Tuning a nanobody against a fish rhodanese domain

This site mixes basic and polar side chains with prolines, exposed backbone and nonpolar patches, spread mostly over loops and helices. A binder has to cover the greasy parts without stranding polar groups away from water. The target is a rhodanese domain-containing protein from Percomorphaceae, possibly just one domain of it. All structures here are computed, so read every effect on binding as a prediction rather than a measurement.

Target sequence: MAGADSGTVSYEELKQLLANNPNLFLVDVRNKDEWDNGHIPRAIHIQLDTVEAAFSMNPEDFRAKYGVGKPPLDSPNMVFYCRTGKRSAQGLCKVKHMGYVNVRNYPGSYTEWSEREGRGSS

Starting nanobody: QVQLVESGGGLVQPGRSLRLSCAASGYSGSFQFMAWYRQAPGKQRELVASIDKYGTAYYADSVKGRFTISRDNGKNTVYLQMNSLKPEDTAVYYCNVGYTEYWGQGTQVTVSS

Numbering runs sequentially along each chain, without an antibody scheme. Mutations are always in the binder, and each round is compared with the template, meaning the best design so far.

Round one changes Asp52 to Phe in CDR2, and predicted affinity falls. Asp52 hydrogen bonds to the target's His39, which a phenyl ring cannot do in the same way. The variant has no reliable pose, so blaming that bond is an inference.

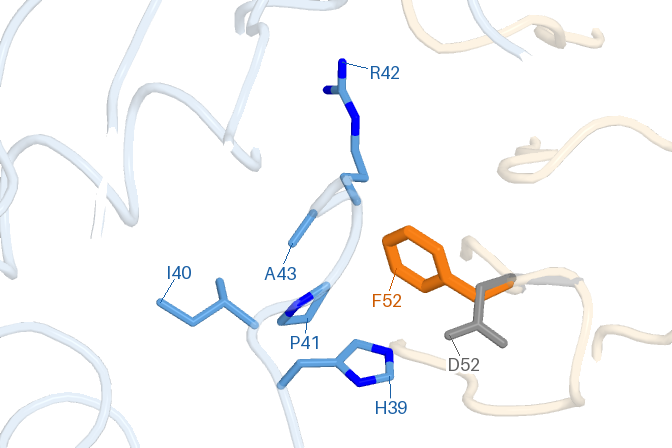
Asp52 to Phe, overlaid on the earlier pose near target His39 and Pro41, with the old side chain gray, the new one orange and target residues blue. In every panel, a dashed line is a polar contact in that particular model; the text goes by what most predictions agree on, which may be fewer bonds.

Round two pairs Gln32 to Val with Phe33 to Tyr in CDR1, and the modelled interface deteriorates. Gln32 rests on target Ile44 and makes a backbone hydrogen bond with Gly67, while Phe33 lies against target Arg42. With no dependable pose, neither the shorter, branched valine nor the added hydroxyl can be singled out.

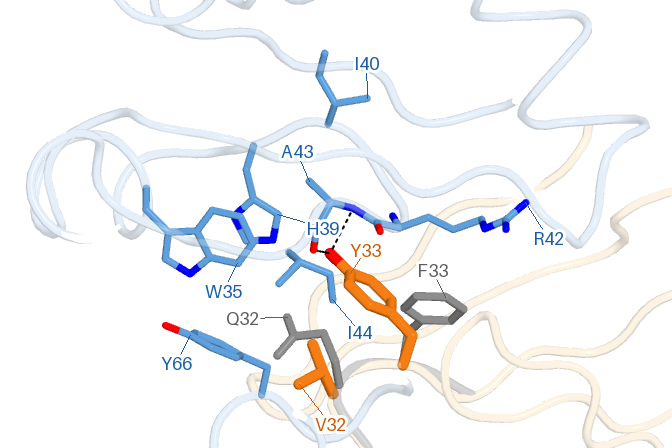
Gln32 to Val and Phe33 to Tyr, near target Arg42 and Ile44.

In round three, Tyr54 to Phe in CDR2 is predicted to be damaging. The tyrosine leans on target Trp35, and the variant's placement is uncertain. Since only a hydroxyl is removed, this position may want some polarity.

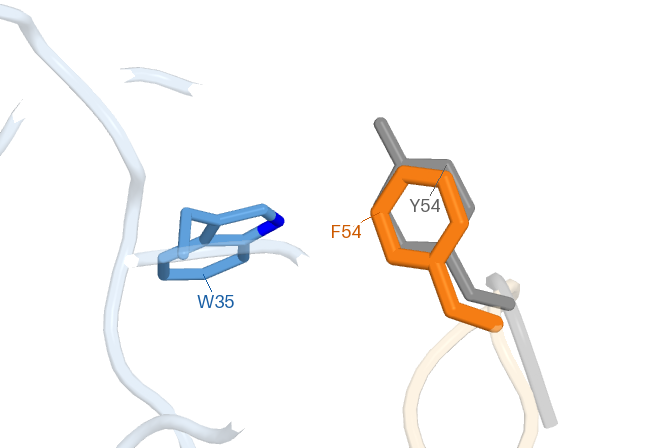
Tyr54 to Phe, beside target Trp35.

Round four combines Tyr58 to Phe in CDR2 with Gly98 to Lys in CDR3, and predicted affinity drops. Tyr58 covers target Pro41, and Gly98 only grazes target Pro22. Either the lost hydroxyl or the added bulk and charge could be responsible, and no convincing pose emerges to settle it.

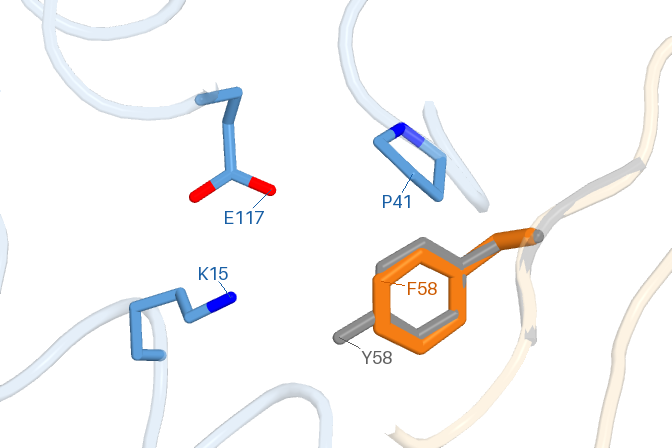
Tyr58 to Phe, overlaid on the earlier pose near target Lys15, Pro41 and Glu117.

Round five takes Tyr54 to Glu, and the modelled interface improves greatly. The immediate contacts do not explain it, since glutamate hardly reaches target Trp35. Later models, however, show it hydrogen bonding to Trp35 and lying against both that residue and target His39. A flexible polar acceptor plausibly suits these nitrogen-bearing rings better than either aromatic does. Glu54 joins the template.

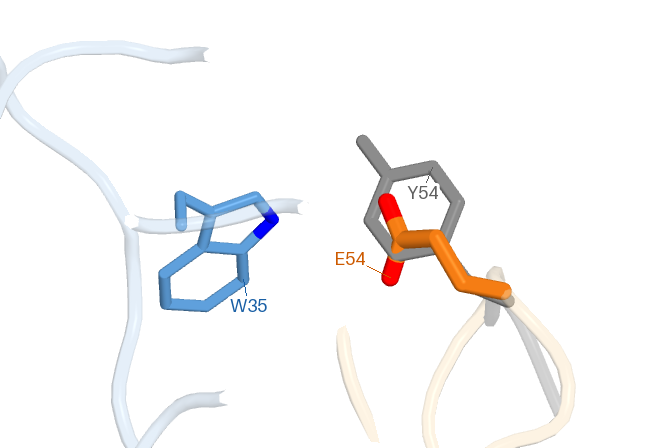
Tyr54 to Glu, beside target Trp35.

With Tyr58 to Asp in round six, predicted affinity falls. In this template Tyr58 both covers target Pro41 and hydrogen bonds to Lys15. Aspartate keeps the proline contact but misses the lysine despite its opposite charge, perhaps because it is too short. It also offers much less nonpolar surface.

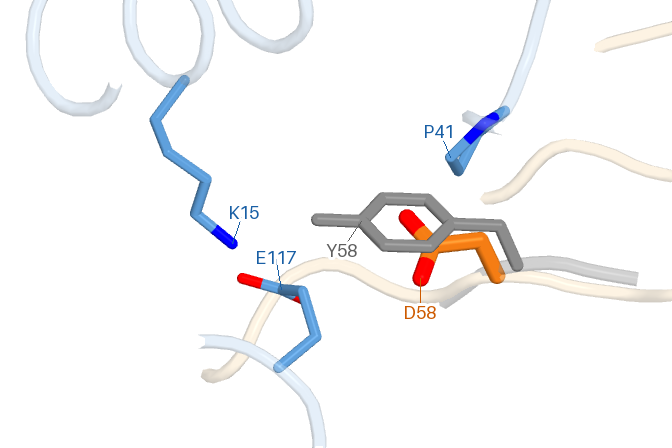
Tyr58 to Asp, near target Lys15, Pro41 and Glu117.

Round seven, Gln32 to His, is predicted to be damaging. Histidine preserves the contacts with target Ile44 and Gly67, adds one with Val68 and hydrogen bonds to the backbone of Ala43. These gains leave the outcome unexplained, a reminder that more contacts need not mean a better design.

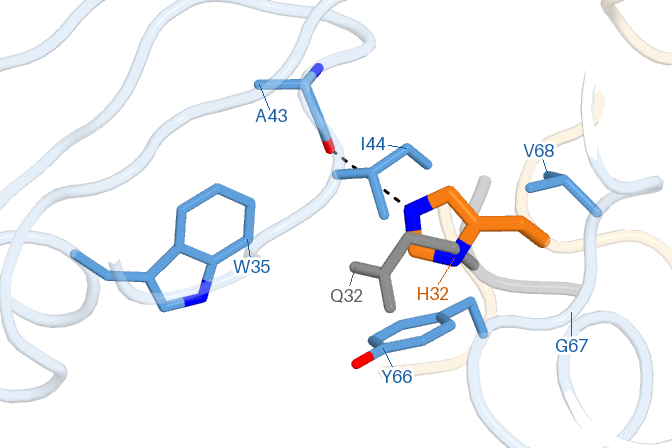
Gln32 to His, among target Ala43, Ile44, Gly67 and Val68.

Round eight changes Tyr27 to Trp and Phe33 to Trp, both in CDR1, and predicted affinity rises. Position 27 gives up a hydrogen bond to the backbone of target Arg63 but now lies across both Arg63 and Ala64. Trp33 stays against target Arg42 and adds a hydrogen bond to its backbone, while the binder's Thr100 picks up target Pro22. Broad indole rings often sit well on arginine, though neither mutation can claim the credit alone. Both are carried forward.

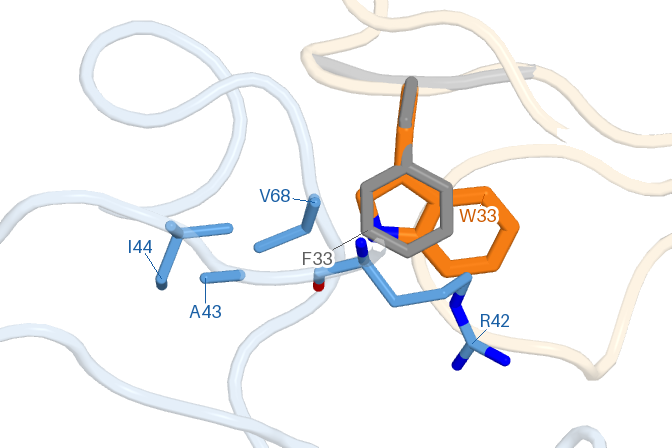
Phe33 to Trp, near target Arg42, Ala43, Ile44 and Val68.

In round nine, Tyr99 to Phe in CDR3 is predicted to be advantageous. The ring moves from target Gly69, Pro71 and Pro72 to Arg63, Gly67 and Val68. Elsewhere, the binder's Thr56 gains contact with target His39, and its Tyr102 loses a hydrogen bond to Arg63. Shedding the hydroxyl may let the ring settle against valine and the arginine's aliphatic stem. The template now includes Phe99.

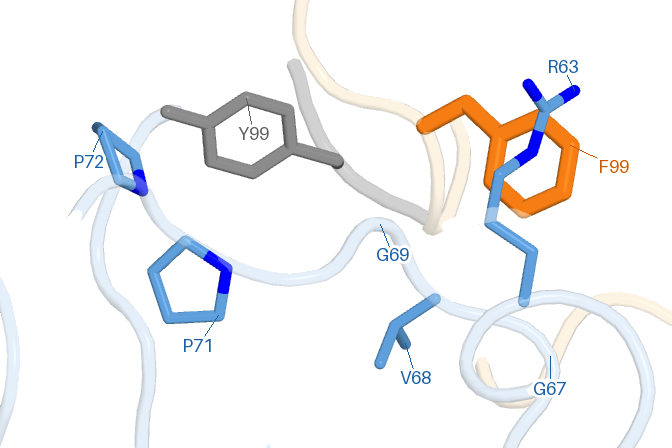
Tyr99 to Phe, with target Arg63, Gly67, Val68, Gly69, Pro71 and Pro72.

Round ten makes Asp52 to Ser and Glu54 to Tyr, and the modelled interface deteriorates sharply. Serine holds no lasting contact with the target, tyrosine touches Trp35 without hydrogen bonding, and the binder's Thr56 loses its bond to His39. New contacts from Gln32 to target Gly67 and Val68 do not compensate. The polar network around His39 and Trp35 appears to unravel, although the two mutations cannot be separated.

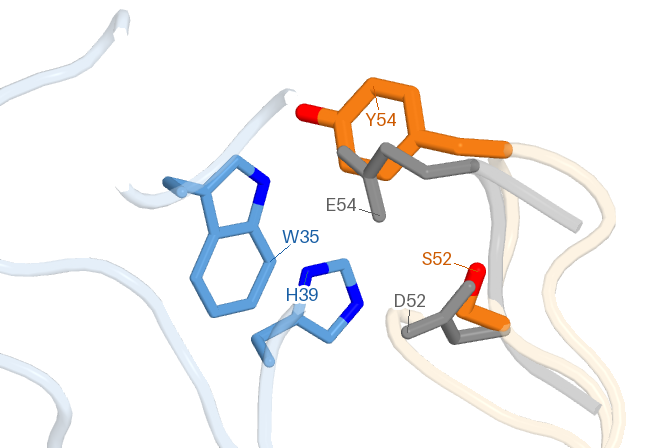
Asp52 to Ser and Glu54 to Tyr, facing target Trp35 and His39.

Round eleven tries Asp52 to Thr alone, and predicted affinity falls steeply. No trustworthy pose results. Threonine can hydrogen bond, so polarity alone seems insufficient; target His39 probably favors the carboxylate's reach or charge.

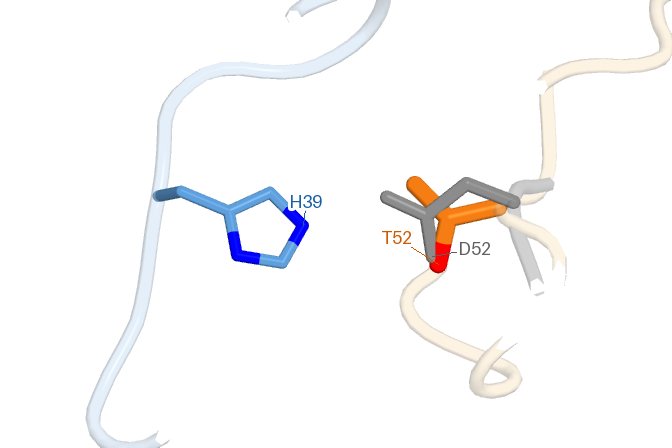
Asp52 to Thr, overlaid on the earlier pose beside target His39.

For round twelve, Tyr58 to Gln together with Gly98 to Ile is predicted to be severely damaging. The first removes the ring over target Pro41. The second adds a branched side chain where the glycine backbone now hydrogen bonds to target Gly69. The variant cannot be placed reliably, and either change could be at fault.

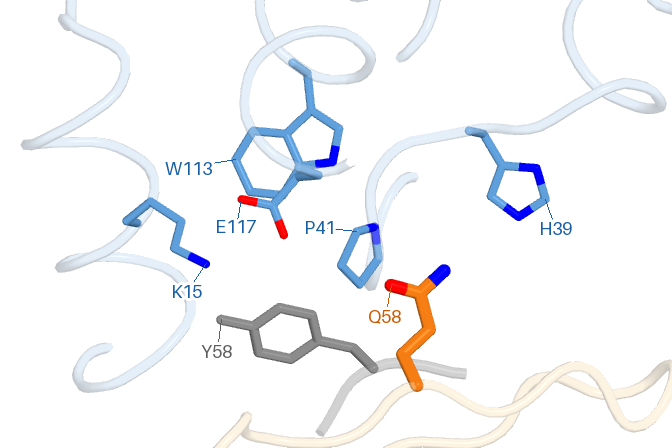
Tyr58 to Gln, near target Lys15, Pro41 and Trp113.

Round thirteen is Gly98 to Trp, and the modelled interface deteriorates badly. Tryptophan reaches target Val68, but the backbone bond to Gly69 disappears and the binder shifts. Its Glu54 comes away from target Trp35 and His39, and Thr56 loses its hydrogen bond to His39. Glycine probably allows a close approach that bulk prevents, with consequences as far away as CDR2.

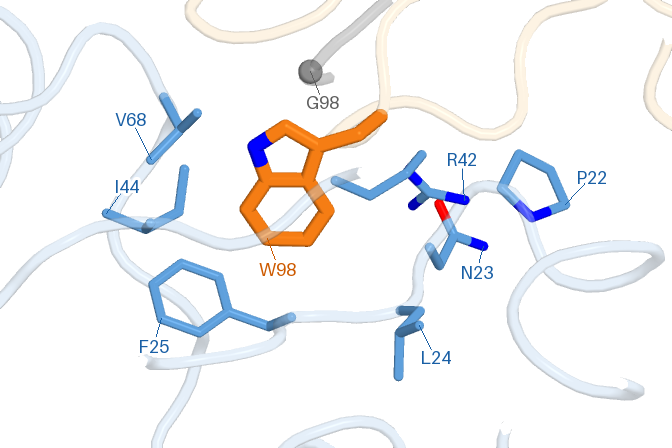
Gly98 to Trp, with the old binder overlaid on the new pose near target Pro22, Asn23 and Val68.

Tyr58 to Lys, in round fourteen, brings a large fall in predicted affinity. The pose is unresolved, but the mutation plausibly puts a positive charge near target Lys15 while taking a flat surface off Pro41.

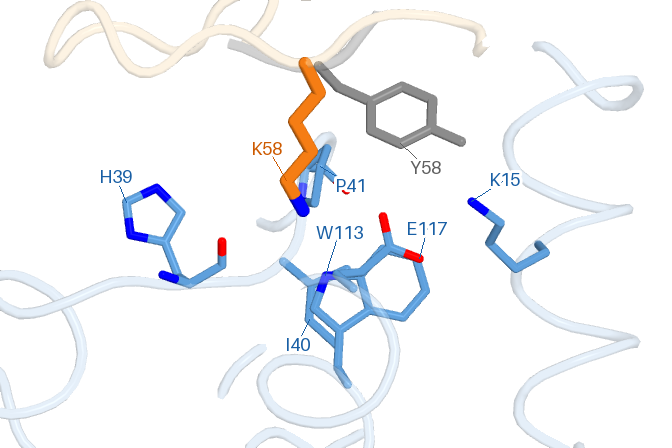
Tyr58 to Lys, overlaid on the earlier pose near target Lys15, Pro41 and Glu117.

In round fifteen, Ser50 to Asn in CDR2 is predicted to be tolerated, with essentially no change. Serine merely brushes target Pro41 and Arg42. Asparagine sits more fully against Arg42, but the binder's Thr56 stops resting on His39, which may cancel the gain. The template keeps serine.

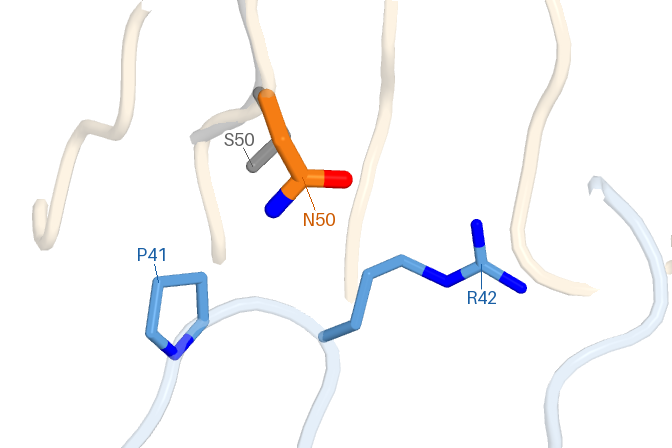
Ser50 to Asn, beside target Pro41 and Arg42.

Round sixteen changes Tyr58 to His, and predicted affinity holds about steady. Histidine stays on target Pro41 without bonding to Lys15. Meanwhile the binder's Glu101 gains a salt bridge to target Arg63, and its Leu47 loses contact with target Leu18. Given the aspartate and lysine results, a ring here may matter more than the hydrogen bond. Tyr58 stays.

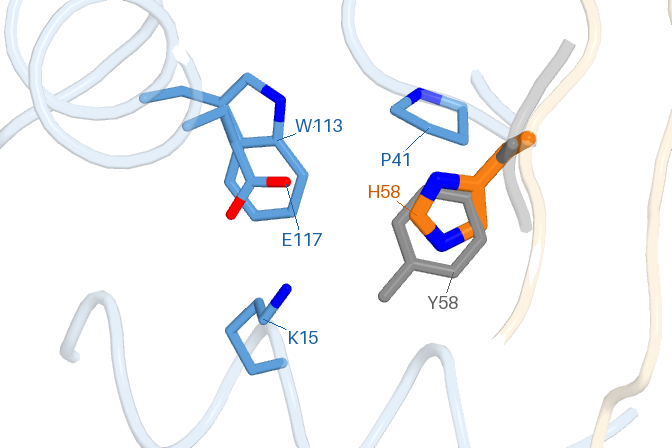
Tyr58 to His, near target Lys15, Pro41 and Trp113.

The best design overall is the round nine template, carrying Tyr27 to Trp, Phe33 to Trp, Tyr54 to Glu and Tyr99 to Phe. It is predicted to be far better than the start, and its interface is modelled with confidence.

Final nanobody: QVQLVESGGGLVQPGRSLRLSCAASGWSGSFQWMAWYRQAPGKQRELVASIDKEGTAYYADSVKGRFTISRDNGKNTVYLQMNSLKPEDTAVYYCNVGFTEYWGQGTQVTVSS

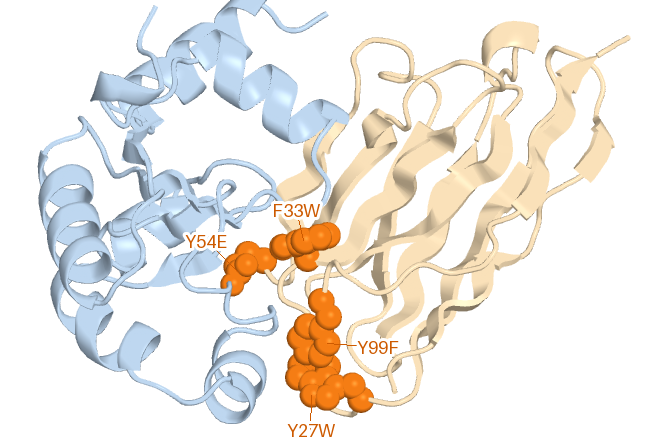
The final complex, with the target pale blue, the binder pale orange and side chains that differ from the start as orange spheres.

For this target, the predictions favor a polar CDR2 cluster, with the binder's Asp52 and Thr56 bonding to target His39 and Glu54 to Trp35. Around it they favor rings: Tyr58 or histidine on target Pro41, Trp33 on Arg42, and Phe99 against Arg63, Gly67 and Val68. Trp27 arrived alongside Trp33 but is not among the final model's main contacts, so its role is uncertain. The binder's Gln32 and Gly98 supply backbone bonds to target Gly67 and Gly69. Further support, never varied here, comes from the binder's Leu47 on target Leu18 and Ala19, Tyr37 and Trp103 on Pro22, and Thr100 on Asn23. The models argue against replacing Asp52 or Gln32, putting an aromatic at 54, swapping the ring at 58 for aspartate or lysine, and adding bulk at 98.